User: The target is a DUF4296 domain-containing protein from a Saprospirales bacterium, and the binder is a 78-residue miniprotein. How does the starting design sit?

Target: MSRFILFTIILILSSCNQDKTMDIDMSDEDVVAILQDVHLANSILLKYRIYERDSVSQILRSQIAEIHNISVEGIDYVMEQIQLSPAKYLALEKKTVENLKSMKDSLKLSLVVKAER

Starting binder: KKDEFYKEMQKHLSETELAETIAGPNIGYLIKILKQAIKDGDKELVAEVKEFFREIKESAKDFDGEFLAELLKALEEE

Expert: The structures, and every verdict on whether a replacement helps, harms or preserves binding, are computed rather than measured. The binder's first helix lays F5, M9, H12 and L13 across target L40, I44, I67, L107 and their neighbours. Its second helix meets target H39, V97 and L100, while its third and fourth cover the area around target Y89 and L90. Each mutant is compared with the best design so far, the incumbent.

User: What does F5Q do?

Expert: Predicted affinity holds steady, so the start remains the incumbent. Glutamine gives up the ring's packing against target D37, Q63, I64 and I67 but hydrogen-bonds to target E66. That bond and new contacts from binder M9, L13 and S14 may compensate.

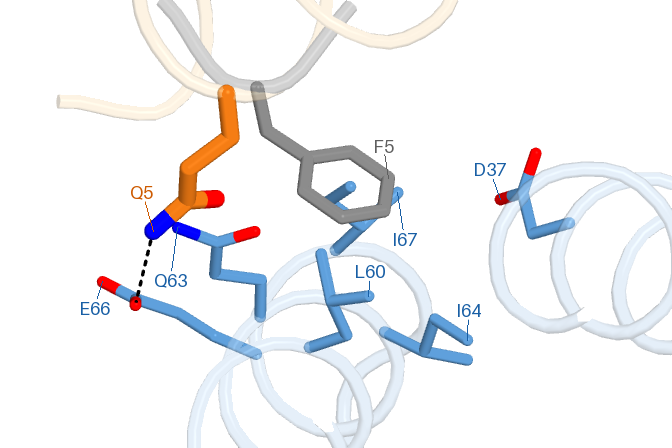
F5Q near target D37, E66 and I67, with the old side chain gray, the new one orange and target residues blue. Here and below, any dashes link polar atoms that lie close in one sampled model; a bond that most other predictions lack is treated as absent in the text.

User: And H12Y?

Expert: It is expected to reduce affinity and is dropped. Histidine hydrogen-bonds to target S43 and rests against I44 and K47. The mutant has no reliable pose, perhaps because the longer tyrosine cannot reproduce that fit.

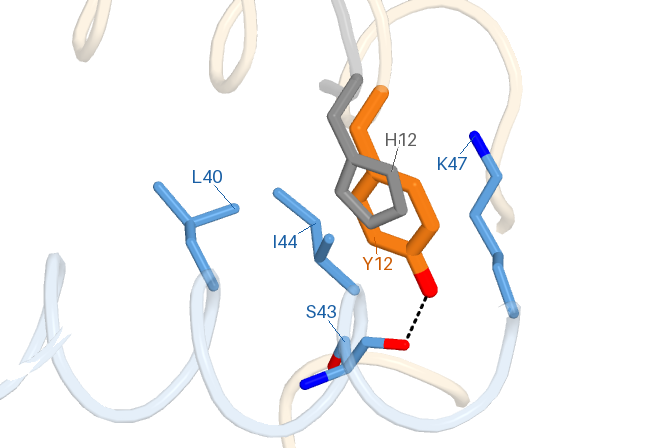
H12Y beside target S43, I44 and K47.

User: How about L45M?

Expert: The modelled interface is about as good, and leucine stays. It only grazes target P86, A87 and L90; flexible methionine settles against the first two without evident benefit.

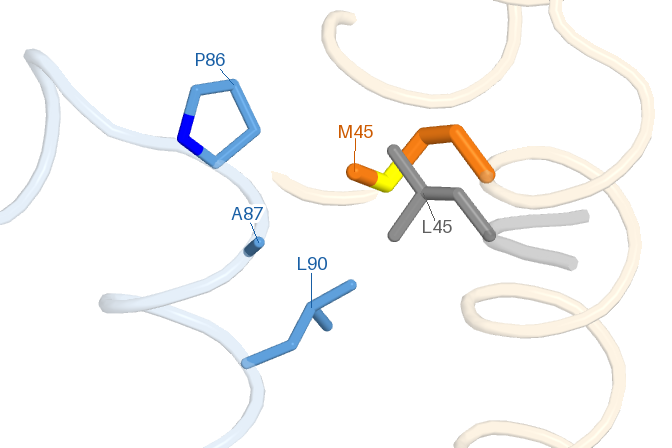
L45M with target P86, A87 and L90.

User: What about H12K?

Expert: A predicted loss, so histidine stays. Again no trustworthy pose emerges. Lysine could be repelled by target K47, but since tyrosine also fares poorly, the likelier common cause is losing histidine's compact, hydrogen-bonding ring.

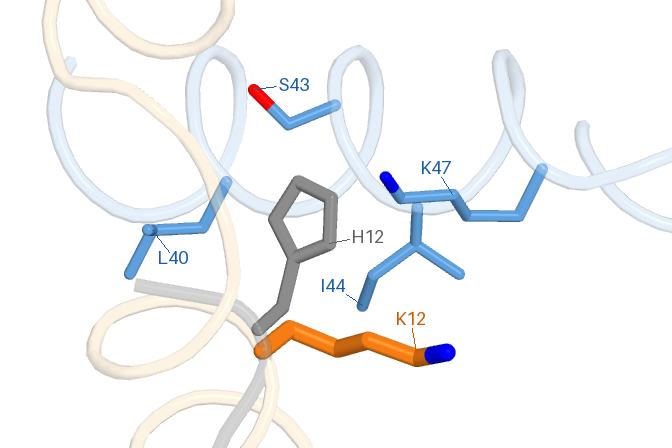
H12K beside target S43, I44 and K47.

User: Does I22L matter?

Expert: Predicted affinity barely moves, and the incumbent stands. Leucine keeps isoleucine's contacts with target H39 and V97 but loses L100, while binder T21 lets go of target L40. The exact branching here seems unimportant.

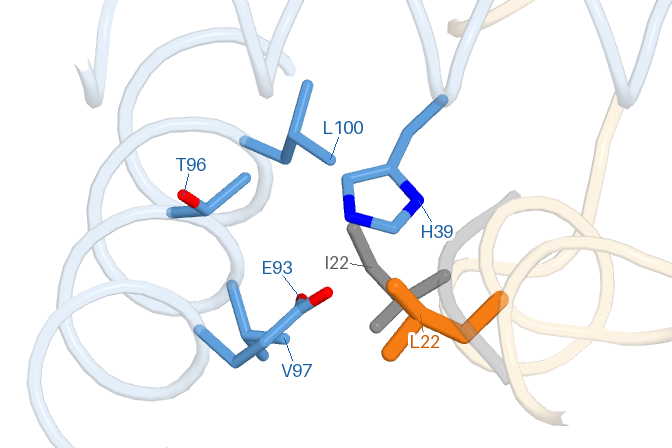
I22L among target H39, V97 and L100.

User: What about F5G, M9F, E17G and L45A together?

Expert: The modelled interface deteriorates sharply, and the mutant, which has no dependable pose, is discarded. It strips side-chain bulk from three positions and puts a rigid ring where methionine meets target L40 and I44. Glycine may also weaken the first helix. No single replacement can be blamed.

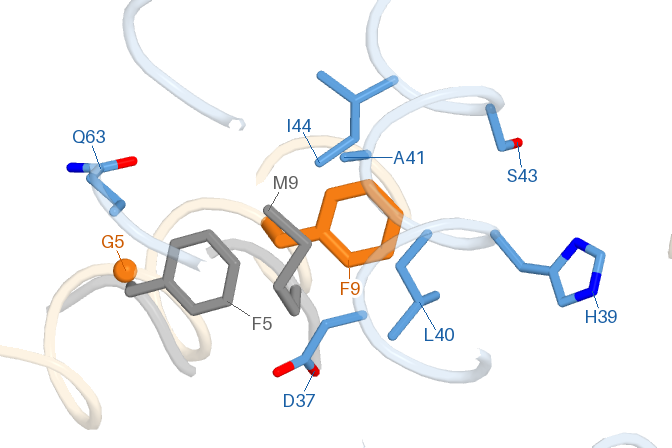
M9F and F5G, laid onto the earlier design's pose, near target D37, L40 and I44.

User: And T21I?

Expert: Predicted affinity rises, making this the incumbent. Threonine packs against target L40 alone, whereas isoleucine also reaches H39 and S43. Trading a hydroxyl for a larger hydrocarbon group probably covers this patch better.

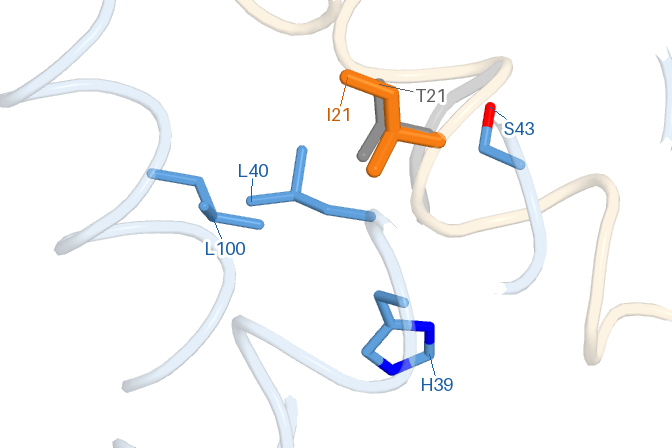
T21I with target H39, L40 and S43.

User: What happens with E48Y?

Expert: It brings a predicted loss and is set aside. Glutamate brushes target L90 and K94, while tyrosine finds no lasting partner. Binder N26 loses target H39, but binder H12 and L45 gain contacts, so the cause is unclear.

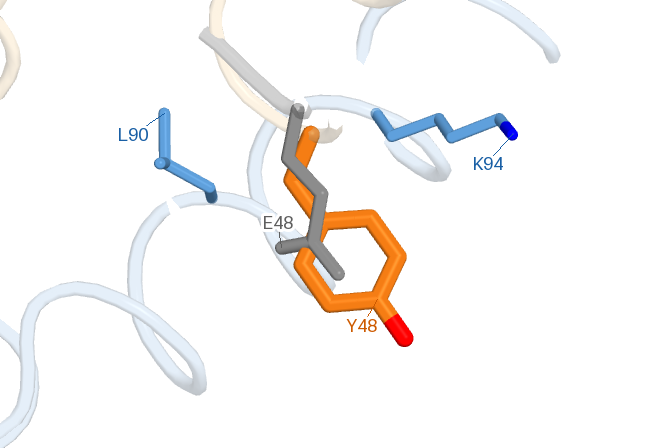
E48Y near target L90 and K94.

User: How does F5Y fare?

Expert: Affinity is expected to stay level, so phenylalanine remains. Tyrosine keeps most of the ring's packing, loses target L60 and hydrogen-bonds to target D37. As with glutamine, a new polar contact brings no net advantage.

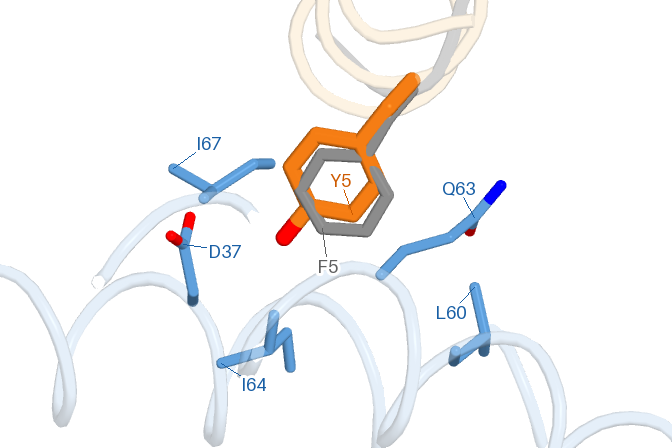
F5Y among target D37, L60, Q63, I64 and I67.

User: And E17P, in the binder's first loop?

Expert: No real change is predicted, and it is not adopted. Both side chains merely skim target K104. Binder H12 trades target K47 for L40 and a bond to the I44 backbone, and binder E8 reaches target I44, apparently an even exchange.

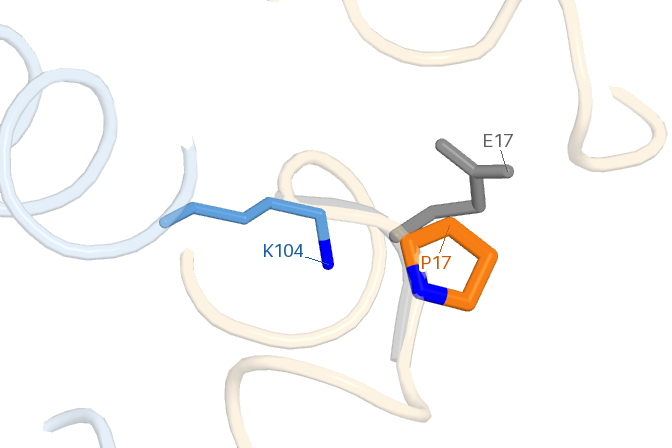
E17P near target K104.

User: What about P25I with E48G?

Expert: The pair is expected to enhance affinity and becomes the incumbent. Position 25 leaves target N42 for light contact with H39, E93 and V97, and glycine just grazes target L90. Binder E55 gains a salt bridge to target K94, though it also nears the like-charged E98. Binder I22 and N26 lose target H39, and binder I21 loses target S43. These mixed changes do not clearly explain the gain, and neither replacement is isolated.

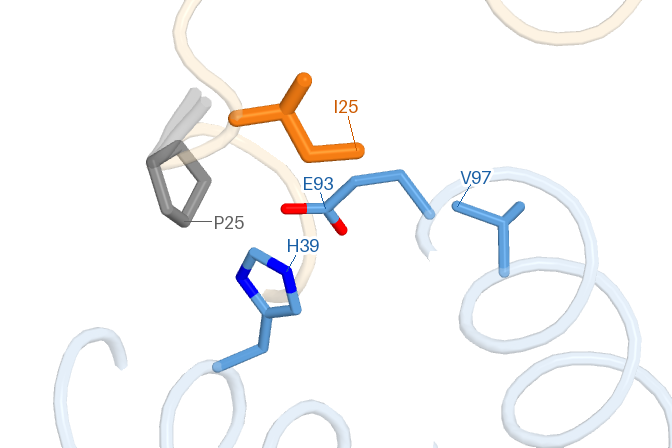
P25I near target H39, E93 and V97, with the old binder laid onto the new pose.

User: And F5Y combined with F52L?

Expert: Predicted affinity falls steeply, so neither is kept. Tyrosine now only brushes target Y48, L60 and Q63, abandoning phenylalanine's packing. L52 retains target L90, K94 and V97 but loses E93. F5Y alone is neutral in an earlier background, which casts suspicion on F52L or the combination.

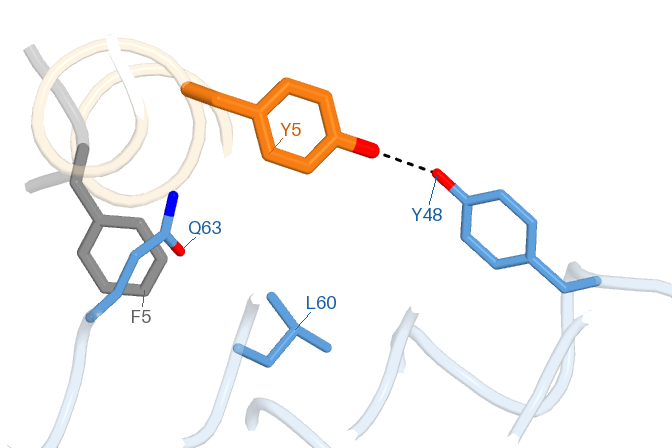
F5Y near target Y48, L60 and Q63, with the old binder laid onto the new pose.

User: What do K2E, I22V, L30F and I56L do together?

Expert: The modelled interface improves, and all four enter the incumbent. F30 extends leucine's contact with target Y89 to L90 and E93. E2 still meets target I67, V22 loosens its hold on target V97, and L56 begins to graze it. Binder M9 gains target A41, while binder Y6 loses its hydrogen bond to target D37. The broader ring at 30 is a plausible contributor, but is not tested alone.

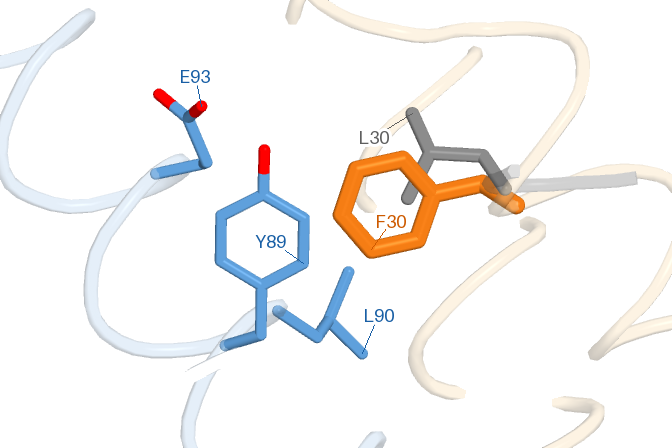
L30F with target Y89, L90 and E93.

User: How about I21L with F52S?

Expert: A large predicted loss, with no credible pose, leaves the incumbent in place. Small, polar serine probably cannot replace a ring spanning target L90, E93, K94 and V97, though reshaping position 21 against target L40 may also contribute.

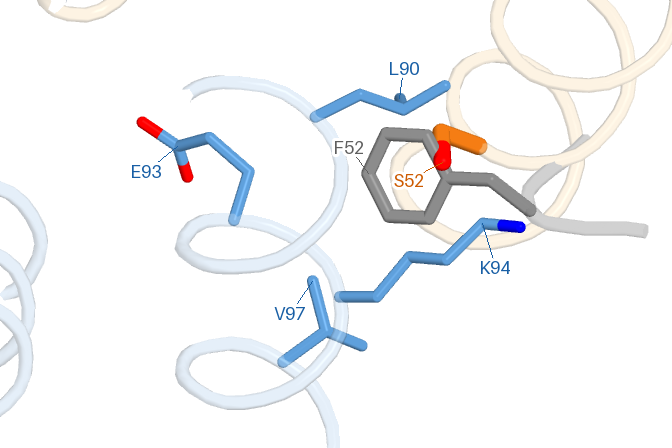
F52S with target L90, E93, K94 and V97.

User: And E77L?

Expert: This is a predicted gain and is carried forward. Neither side chain makes steady contact with the target, and binder M9 loses target A41, so the contacts do not explain it.

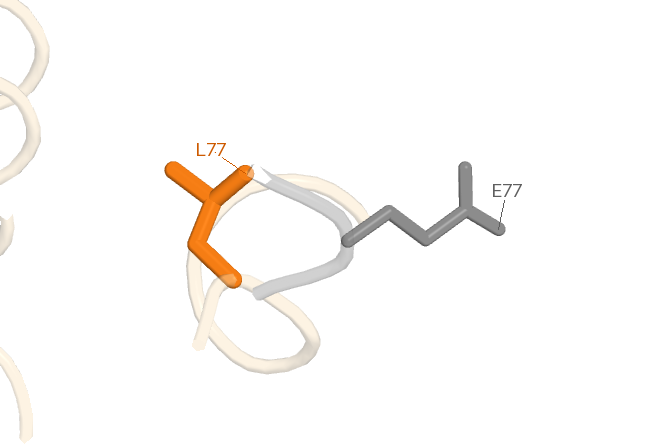
E77L, with the old binder laid onto the new pose and no target residue close enough to draw.

User: What does M9A do?

Expert: It is expected to reduce affinity greatly and is rejected. Alanine loses methionine's grip on target L40 and I44, and the pose shifts. Binder F5 and Y6 move onto target L40, binder H12 loses its bond to target S43, and binder E2 leaves target I67. Methionine appears to anchor the helix.

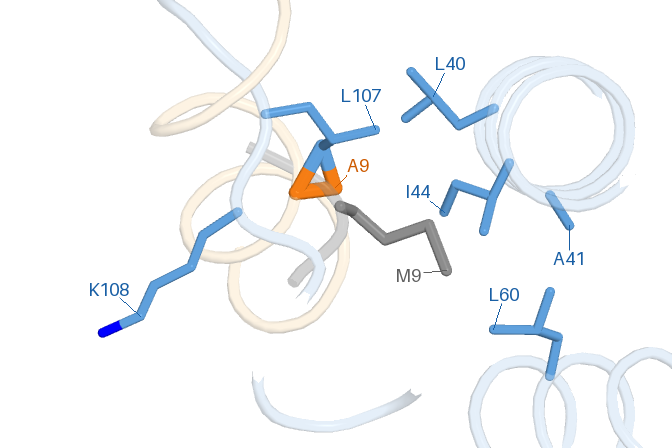
M9A near target L40, A41 and I44.

User: And L13H, E17F, L45I and E51L together?

Expert: Predicted affinity drops heavily, no convincing pose remains, and the incumbent stands. Polar histidine replaces a leucine nestled among target L40, M103, K104 and L107, and E51L removes a salt bridge to target K94. Either could matter, as could disturbing the lighter contacts of positions 17 and 45 with target K104 and A87.

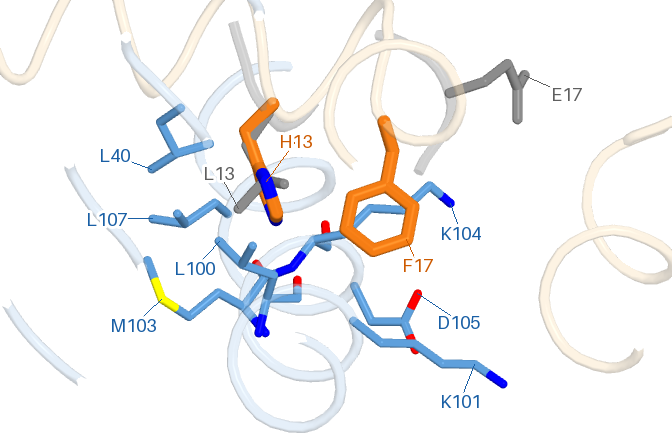
L13H and E17F near target L40, M103, K104 and L107.

User: Which design comes out best, and what does this target want?

Expert: The best carries K2E, T21I, I22V, P25I, L30F, E48G, I56L and E77L. Its modelled interface is confident and far better than the start's.

Final binder: KEDEFYKEMQKHLSETELAEIVAGINIGYFIKILKQAIKDGDKELVAGVKEFFRELKESAKDFDGEFLAELLKALELE

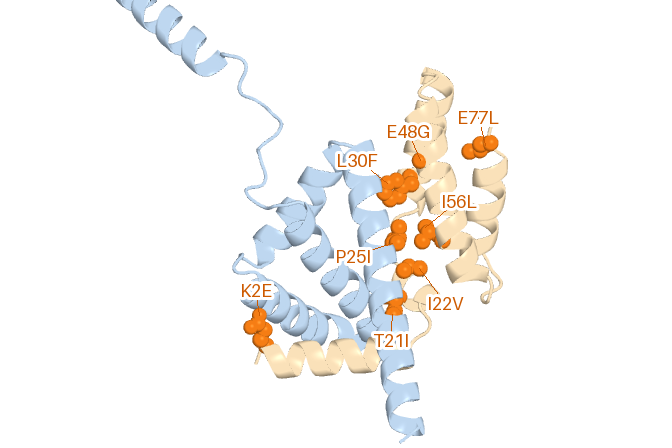
The whole final complex, with the target pale blue, the binder pale orange and side chains differing from the start as orange spheres.

The predictions favor hydrophobic cover of target L40 and its neighbours: a long side chain like methionine at binder position 9, isoleucine at 21, and histidine at 12 to hydrogen-bond with target S43. Single replacements support those choices. With less direct evidence, they favor binder L13 against target M103 and L107, aromatic rings at binder 30 and 52 over the target surface from Y89 to V97, and binder E51 paired with target K94.

Binder positions 5, 17, 22 and 45 tolerate the single replacements tried, without predicted gain. The changes to avoid are alanine at 9, tyrosine or lysine at 12, tyrosine at 48 and, more tentatively, a smaller side chain at 52 or a polar one at 13.